# A nanobody on a methionine-rich face of a DUF1579 protein

The nanobody covers a patch of strands and loops on a DUF1579 domain-containing protein from Ignavibacteria. The surface is rich in methionine, with aromatic and acidic side chains alongside.

Target sequence: MKVSKFFFVLFSLIYSVNSIAQDQEQMMKKWQEAITPGKMHELLSKMVGEWDTEMTLIDPTGQEMKSKGVSKTESILGGRYFLTSQSGMMMGMPFEGKGLDAYDNVAKEFVSIWVDNMGTGVTVMKGYYDEKTKTLNYKGESLDAMTGQTVIYRTVTKIDNDNKISFDMYSIQNGKEAKMFTMIYTRKN

Starting nanobody: QVQLVEYGGGSVQAGGYLRLSCVASGSNSIFNIMGWYRQAPGKERELVASIMLDGITKYADSVKGRFTISRDNAKNTVYLQMNSLKPEDTAVYYCAAARLGRLPGPYWGQGTQVTVSS

Folding the sequences together gives this model.
């Protein structure tokens, strides 16, 4: 009787300690998975390099107009984030923009941040990869500097091959979507 | 919705002058950059001149010294003063405006015909 109570208490303590250890091991594994670059970071790494860019605009008459630029994307912080510098000409004027692309393993979500020399705002877009179409799909909002009104944007990026990326940008107003431009990235030598 | 309307097109003899204007109207009608493009028959549309909100300008080489772009920000209007006109300046002239970056645009006018005869 006295010895049986002692062994029962000891078994209960040992069981409790083992349960705590298993919980810590599971938390540690989840943490390790969350902080380790994975498949989606490898996908983003395909954008790394230097690119010639060509933007195609469709004017009100349906004619295409082209504008050329350059882009450079770098992998940073152990392959976790991707920094882009883009420059070119718009209506004869120099343009410069910077982007940050990421994938959050915890949220299971892509994030893209964009800033440029035409304002002081920050554009944040969130997105997903569509395995069927092989496209990165983003949606985000920005404020119009003149009106303060929200403008909604949608983008589609396709890594066509090692040397070509296709990018489409759409605006959404009153539930109606219009293509703003396309951009083709061609890898520099 | 934004609307760009050009004024001041027409026919002149070589050596003459014209002044184009383009009025932007509607919501969101103030732009970082406004400018003029032109398109001659069988040719691609080309930039003629552009002007930033702060007054910085750009000109095509073919019009430097002859054309002057200006804007009146209070009236949402861009102007093109075209002096010493040549037959080669004959084209449809289009007003364009943009808020650059990841914003909608450019926006285009319907165009105005400029004809320069010998």
């Amino acid at each position: 009787m006295k010895v049986s109570k002692f062994f029962f208490v000891l078994f209960s303590l040992i069981y409790s300690v083992n349960s705590i250890a298993q919980d810590q091991e599971q938390m540690m594994k989840k943490w390790q998975e969350a902080i380790t670059p994975g498949k989606m970071h490898e996908l983003l790494s395909k954008m790394v390099g230097e690119w010639d860019t060509e933007m195609t605009l469709i004017d009100p008459t349906g004619q295409e107009m082209k504008s050329k630029g350059v882009s450079k994307t770098e992998s940073i912080l152990g392959g976790r984030y991707f920094l882009t510098s883009q420059s070119g000409m718009m209506m004869g004027m120099p343009f410069e923009g910077k982007g940050l692309d990421a994938y959050d393993n915890v949220a299971k979500e892509f994030v893209s941040i964009w800033v440029d020399n035409m304002g002081t705002g920050v554009t944040v877009m969130k997105g997903y990869y569509d395995e069927k179409t092989k496209t990165l799909n983003y949606k985000g909002e920005s404020l119009d500097a003149m009106t303060g009104q929200t403008v909604i944007y949608r983008t589609v990026t396709k890594i066509d091959n090692d040397n070509k990326i296709s990018f489409d940008m759409y605006s959404i107003q009153n539930g109606k979507e219009a293509k703003m431009f396309t951009m083709i990235y061609t890898r520099k030598n | 919705q934004v609307q760009l309307v050009e004024y001041g097109g027409g026919s002149v003899q070589a050596g003459g002058y014209l002044r184009l204007s383009c009025v932007a109207s509607g919501s969101n009608s103030i732009f970082n950059i406004m400018g003029w493009y032109r398109q001659a028959p069988g040719k691609e549309r080309e930039l003629v001149a552009s002007i930033m909100l702060d007054g910085i300008t750009k000109y095509a080489d073919s019009v430097k010294g002859r054309f002057t772009i200006s804007r009146d920000n209070a009236k949402n209007t861009v102007y093109l003063q075209m002096n010493s006109l040549k037959p080669e300046d004959t084209a449809v002239y289009y007003c364009a405006a943009a808020r650059l970056g990841r914003l909608p645009g450019p926006y285009w006018g319907q165009g105005t015909q400029v004809t320069v005869s010998s």

Both the structures and the effects on binding described here are computed rather than measured. Numbering runs sequentially along each chain, not by an antibody scheme. Every swap is in the binder, and each mutant is built on and compared with the working design, the best one so far.

## CDR1 and the surface around target Met91

Ile30Val in CDR1 is predicted to leave binding as it is. Isoleucine lies against target Met146, and valine keeps that contact despite being a carbon shorter. The starting nanobody remains the working design.

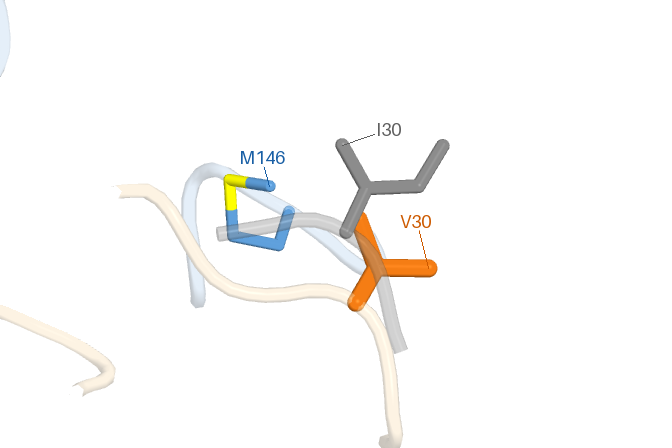
Ile30Val beside target Met146, with the old side chain in gray, the new one in orange and the target in blue. In every panel, a dashed line is a polar contact in that particular model; the text goes by what most predictions agree on, which may be fewer bonds.

Should the binder carry Met34Tyr, Lys58Asn and Leu100Ile, its predicted affinity holds steady, and the swaps are not kept. Position 34 only grazes the target, while Ile100 meets target Met90 and Met118 as leucine does. Asn58 adds a hydrogen bond to the backbone of target Gly92, and binder Leu103 reaches target Val151. These gains may be offset by binder Tyr37 and Ser50 losing their packing against target Met91.

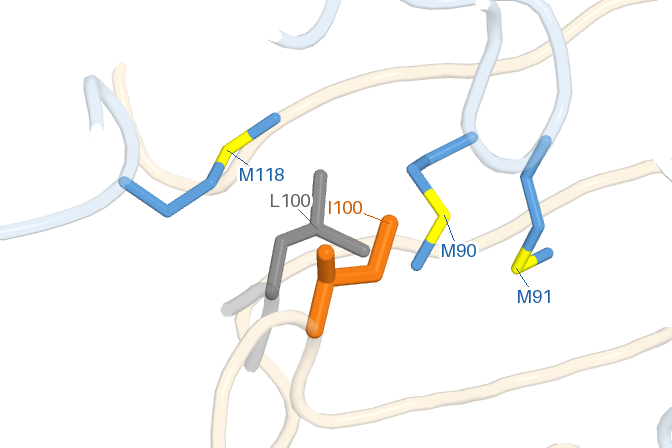
Leu100Ile with target Met90, Met91 and Met118.

For Asn32Tyr, Met52Ala and Lys58Tyr together, predicted binding moves downward. Tyr32 gains contact with target Met118, but Ala52 hardly reaches target Met93, and Tyr58 keeps target Gly92 while letting go of Met93. Uncovering that hydrophobic side chain is a plausible cost, though no swap is tested alone.

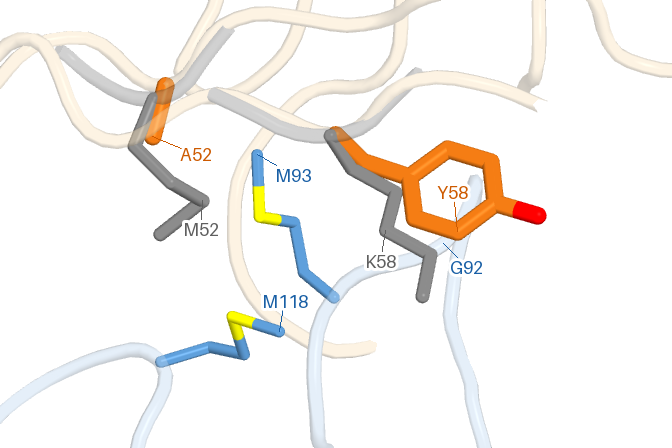
Lys58Tyr and Met52Ala near target Gly92, Met93 and Met118.

With Ser50Arg, Arg99Met, Leu100Arg and Pro106Tyr in place, predicted binding falls sharply. The mutant has no reliable placement, so we can only reason from the old contacts. Ser50 hydrogen-bonds to the backbone of target Met91, Arg99 forms a salt bridge with target Asp144, and Pro106 rests on target Leu57. The swaps remove the salt-bridge partner and put charge at positions 50 and 100, both facing methionines.

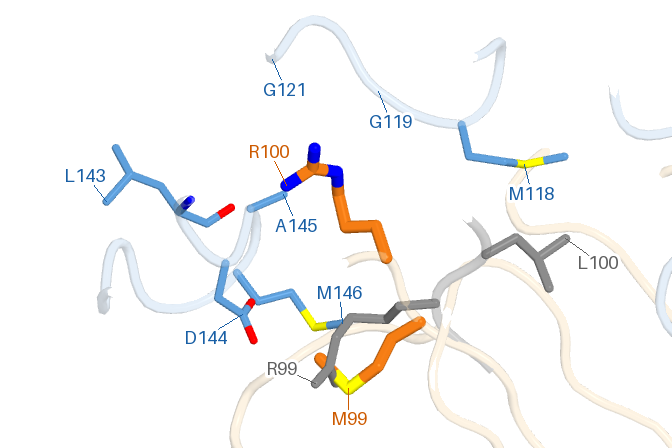
Leu100Arg and Arg99Met laid onto the earlier design's pose, near target Met118, Asp144 and Met146.

Against the target, the mutant with Gly35Tyr, Lys58Tyr and Leu100Phe is predicted to perform far worse than the working design. Again the complex cannot be placed with confidence. Gly35 sits just within reach of target Met91, and Leu100 lies against target Met90 and Met118, so aromatic rings at these positions may simply lack room.

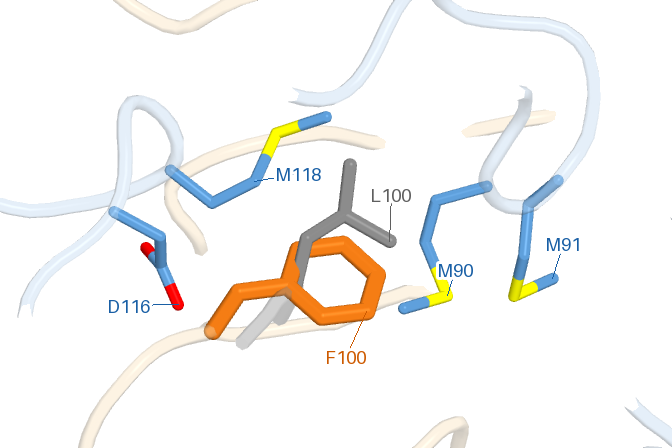
Leu100Phe with target Met90, Met91, Asp116 and Met118.

## CDR3 and the target's strands

The mutant combining Ile56Thr, Ala98Val and Arg102Trp looks like an improvement in the prediction. Thr56 stays on target Met93. Where Ala98 only brushes target Met91, valine packs against Met65, Met90 and Met91. Trp102 retains arginine's contacts with target Trp114 and Met169 and its backbone hydrogen bond to target Tyr153, while also packing on that tyrosine and hydrogen-bonding to target Thr123. Fuller hydrophobic contact probably helps, though the credit cannot be divided. This becomes the working design.

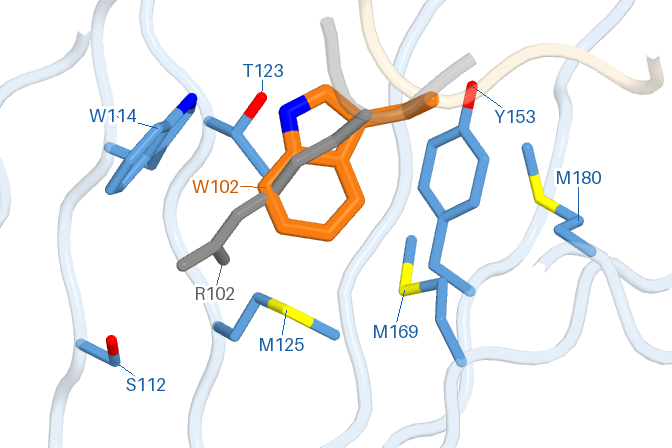
Arg102Trp among target Trp114, Thr123, Tyr153 and Met169.

Pro106Leu, near the end of CDR3, is predicted to strengthen binding. Proline now touches target Leu57, Ile58 and Met65; leucine keeps these and extends to Asp59 and Glu64. Nearby, binder Pro104 gains target Phe181 and binder Trp108 gains target Asp59, although binder Val98 loses target Met90. This swap stands alone, so the gain belongs to it, probably because leucine covers more of these strands. It is carried forward.

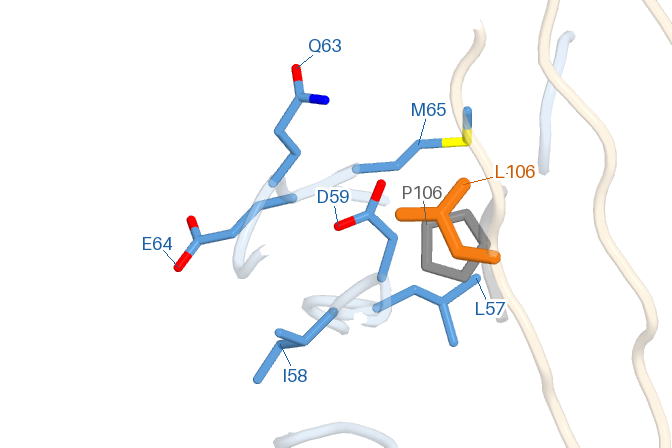
Pro106Leu against target Leu57, Ile58, Asp59, Glu64 and Met65.

Should the binder carry Ser50Trp, Lys58Leu, Leu100Val and Leu103Asn, its expected affinity drops steeply. The nanobody shifts on the target. Trp50 lands on target Met65, giving up serine's hydrogen bond to the Met91 backbone, and Leu58 leaves target Gly92 and Met93 for Gln63. Val100 loses target Met118, while Asn103 trades packing on target Asp144 and Val151 for a hydrogen bond to Tyr153. The bulk of Trp50 could be what displaces the binder, but that is an inference.

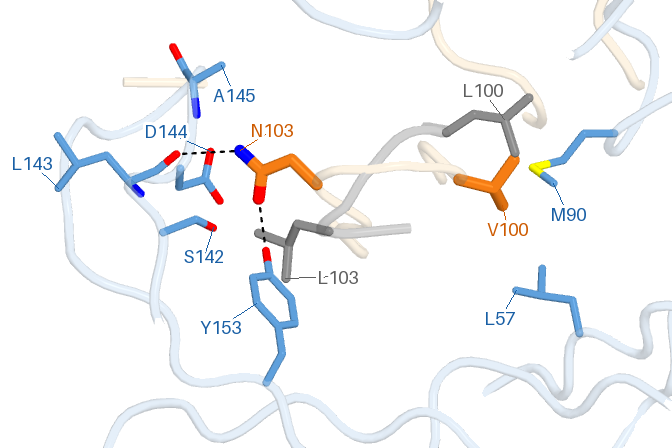
Leu103Asn and Leu100Val near target Met90, Asp144 and Tyr153.

For Lys58Tyr, Val98Leu, Trp102Ser and Leu103Asn together, the predicted direction is upward. Tyr58 touches only target Gly92, and Leu98 exchanges target Leu57 and Met65 for Met90 while keeping Met91. Ser102 gives up tryptophan's broad packing, but hydrogen-bonds through its backbone to target Ser142 and also bonds to the backbone of target Leu143 and Ala145. Asn103 keeps leucine's packing and adds hydrogen bonds to target Asp144 and Gln173.

This polar network seems to make up for the lost ring. Tyr58 and Asn103 also occur in weaker mutants, so their value may depend on their neighbors. All four swaps enter the working design.

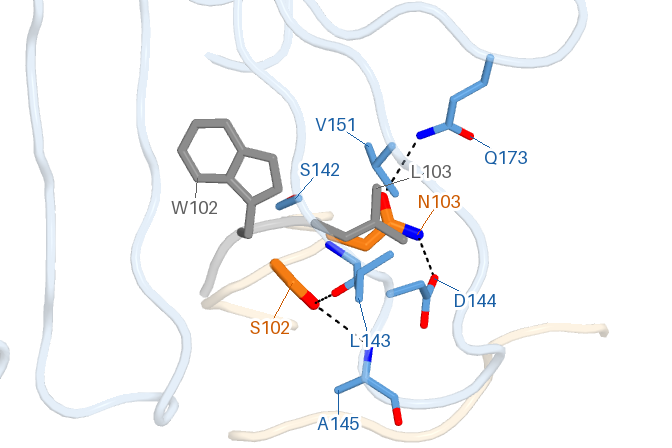
Trp102Ser and Leu103Asn near target Ser142, Leu143, Asp144, Ala145 and Gln173, with the old binder laid onto the new pose.

With Asn28Asp, Ser29Asp, Leu98Ile and Leu106Tyr in place, modelled binding falls a long way. Asp28 nearly loses target Met146, and Asp29 brings a negative charge close to target Asp144. Ile98 loses target Met90, Tyr106 loses target Ile58 and Asp59, and binder Trp108 no longer hydrogen-bonds to the backbone of target Glu64. Repulsion and poorer packing may both contribute.

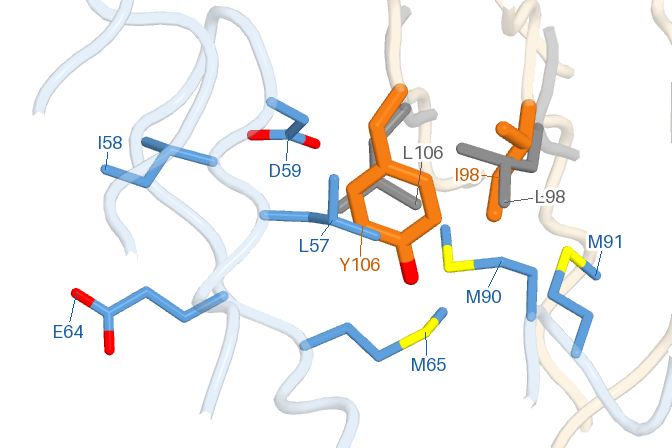
Leu106Tyr and Leu98Ile with target Leu57, Ile58, Asp59, Met65, Met90 and Met91.

The mutant with Met52Ala, Ser102Arg and Leu106Val is predicted to perform worse than the working design. Val106 reaches the same target residues as leucine, which points toward the other swaps. Ala52 loses target Met118 and most of its contact with Met93. Arg102 recovers a backbone hydrogen bond to target Tyr153 but forfeits serine's bonds along target Ser142 to Ala145.

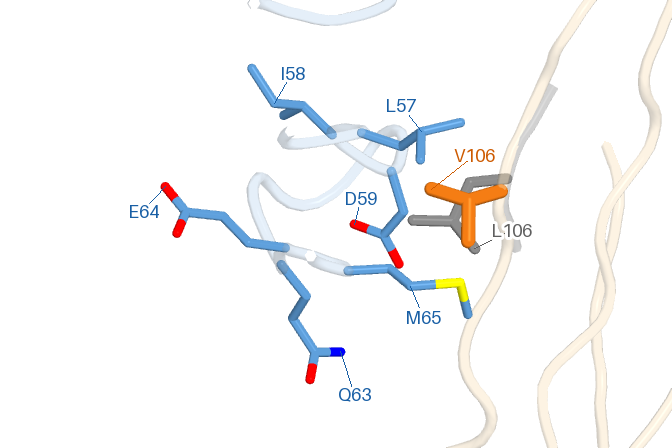
Leu106Val against target Leu57, Ile58, Asp59 and Met65.

## CDR2 and the methionine cluster

In the prediction, the Ile51Thr mutant looks like a wash. Either side chain makes only glancing contact with target Met93, so the added polarity has little to act on. The working design is unchanged.

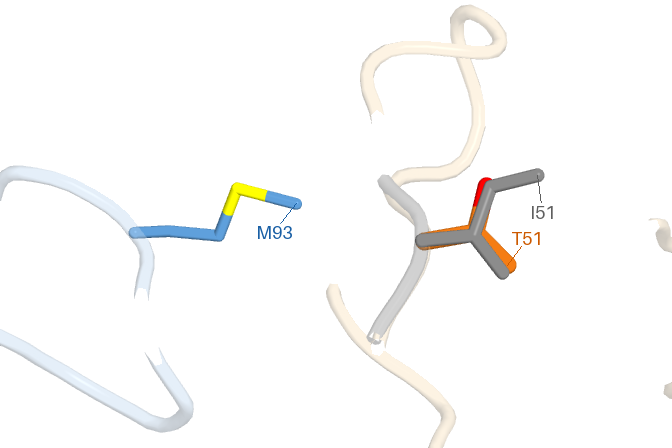
Ile51Thr near target Met93.

Ile30Tyr, Ser50Met, Met52Leu and Thr56Met are together predicted to weaken binding greatly. No dependable complex emerges, so there are no new contacts to explain it. In the working design, Ile30 covers target Met146, Met52 and Thr56 cover target Met93, and Ser50 bonds to the backbone of target Met91. Every mutant that enlarges Ser50 fares badly, which suggests a tight site, although other swaps always accompany it.

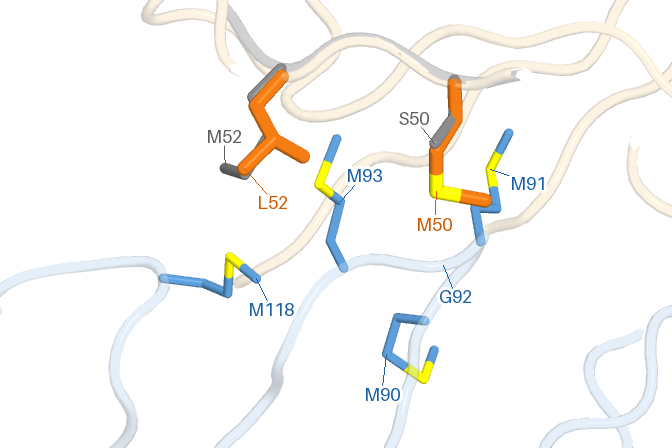
Ser50Met and Met52Leu laid onto the earlier design's pose, near target Met91, Met93 and Met118.

Should the binder carry Asn28Gln, Ile33Phe, Thr57Asp and Leu98Met, its computed affinity falls markedly. Phe33 adds target Met118 to isoleucine's contacts, and position 57 stays peripheral. However, Gln28 drifts off target Met146, and Met98 trades target Met90 for Leu57. Binder Thr56 also loses target Met93, and binder Asn103 its hydrogen bond to target Gln173. Repacking the center may disturb the edges.

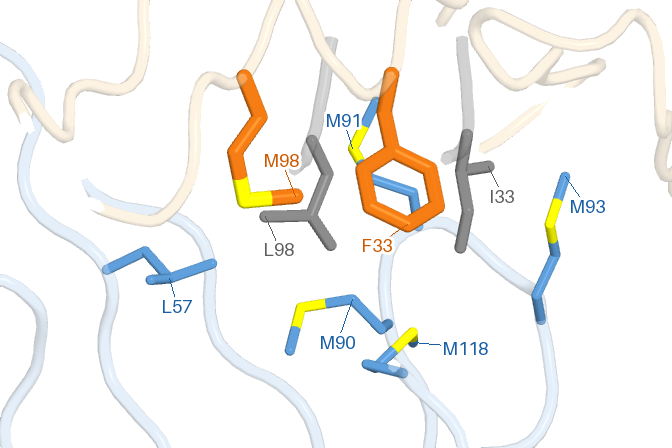
Ile33Phe and Leu98Met among target Leu57, Met90, Met91, Met93 and Met118.

## The base of CDR3

For Tyr58Pro, Leu98Pro and Tyr107Gly, predicted binding heads steeply downward. The binder repositions, and although Pro58 touches target Gly92 and Met93, Pro98 leaves target Met90 and Met91, and Gly107 leaves target Pro60. Binder Ile33 and Leu100 both come off target Met90. New contacts from the binder's framework, including Gln39 to target Gln63, apparently do not compensate.

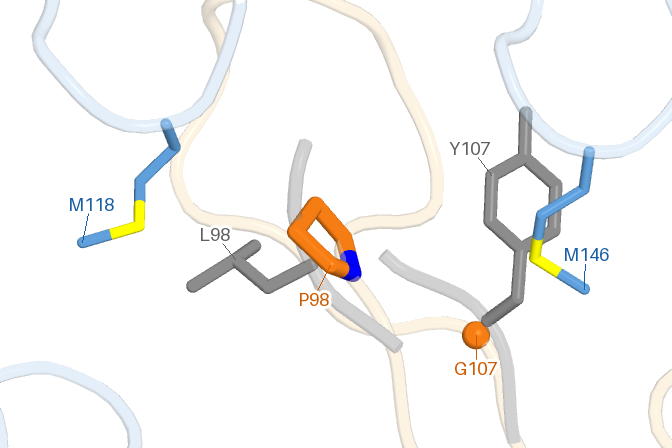
Leu98Pro and Tyr107Gly near target Met118 and Met146, with the old binder laid onto the new pose.

With Leu98Pro alone in place, predicted binding also falls sharply. Leucine sits on target Met90 and Met91, whereas proline makes no lasting contact. The binder shifts again, with the same losses at target Met90, and its Val2 settles on target Met146 and Thr147. This swap is thus enough for a large loss, perhaps because proline both removes packing and constrains the backbone where CDR3 begins.

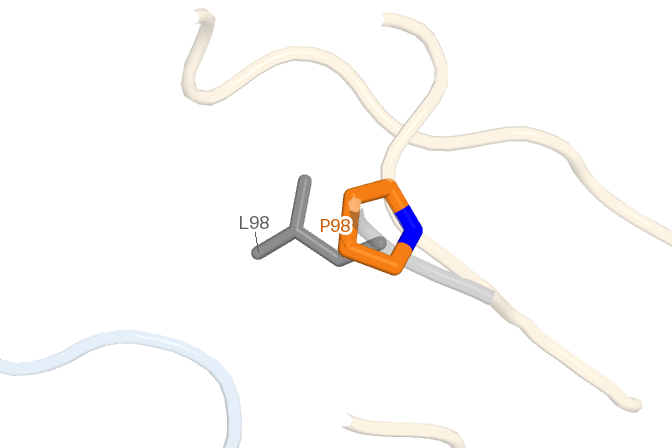
Leu98Pro with the old binder laid onto the new pose and no target residue close enough to be drawn.

## The rim at target Met146 and Pro60

The Asn28Tyr variant is predicted to perform on par with the working design and is not kept. Its contact moves from target Met146 to Thr147. Binder Tyr58 gains target Met93, and the backbone of binder Asn103 bonds to target Tyr153, but these additions bring no clear benefit.

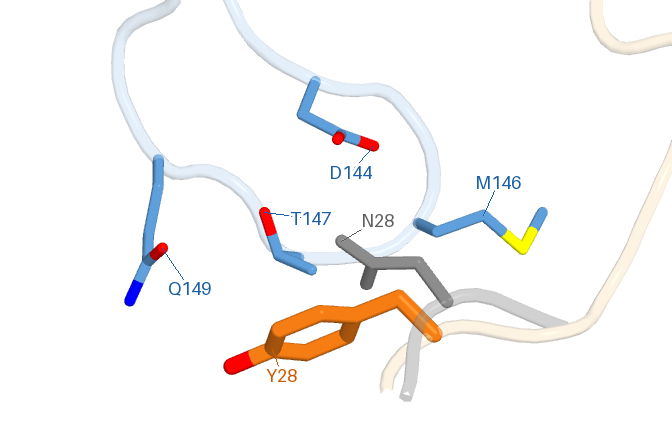
Asn28Tyr near target Asp144, Met146 and Thr147.

The mutant with Ser29Val, Ile30Trp, Thr56Asn and Tyr107Ile looks, by prediction, like an even trade. Trp30 still covers target Met146 and Ile107 still meets target Pro60, while Val29 has no stable contact and Asn56 loosens from target Met93. Binder Ser102 loses its bond to target Ala145, and binder Asn103 its bond to target Gln173. The contacts do not show why this costs so little. The working design stays.

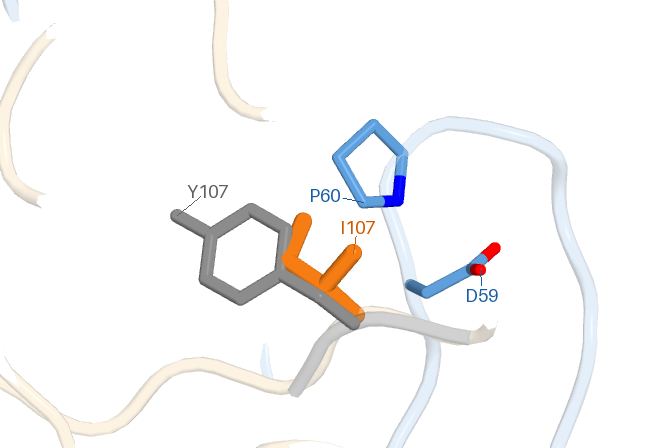
Tyr107Ile beside target Asp59 and Pro60.

## What this surface wants

The best design carries Ile56Thr, Lys58Tyr, Ala98Leu, Arg102Ser, Leu103Asn and Pro106Leu. It is predicted to bind far better than the starting nanobody, with a confidently modelled interface.

Final nanobody: QVQLVEYGGGSVQAGGYLRLSCVASGSNSIFNIMGWYRQAPGKERELVASIMLDGTTYYADSVKGRFTISRDNAKNTVYLQMNSLKPEDTAVYYCAALRLGSNPGLYWGQGTQVTVSS

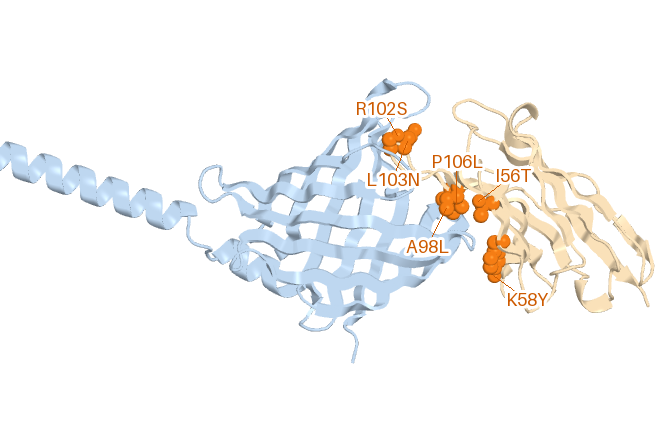
The final complex, with the target in pale blue, the binder in pale orange and side chains that differ from the start as orange spheres.

The predictions favor a mostly aliphatic cover for target Met90, Met91, Met93 and Met118, supplied by binder Ile33, Met52, Leu98 and Leu100, with a small Ser50 bonding to the target's backbone. They favor leucine at binder position 106, against target Leu57 to Asp59 and Met65, next to the contacts made by framework Trp108. Near target Ser142 to Ala145, they favor the small polar pair Ser102 and Asn103, introduced as part of a larger set. Binder positions 28, 30, 51 and 107 tolerate some variation.

The clearest thing to avoid is proline at binder position 98. On evidence from combined swaps only, the predictions also disfavor bulk at 35 or 50, alanine at 52, arginine or phenylalanine at 100, tyrosine at 106, and an acidic side chain near target Asp144.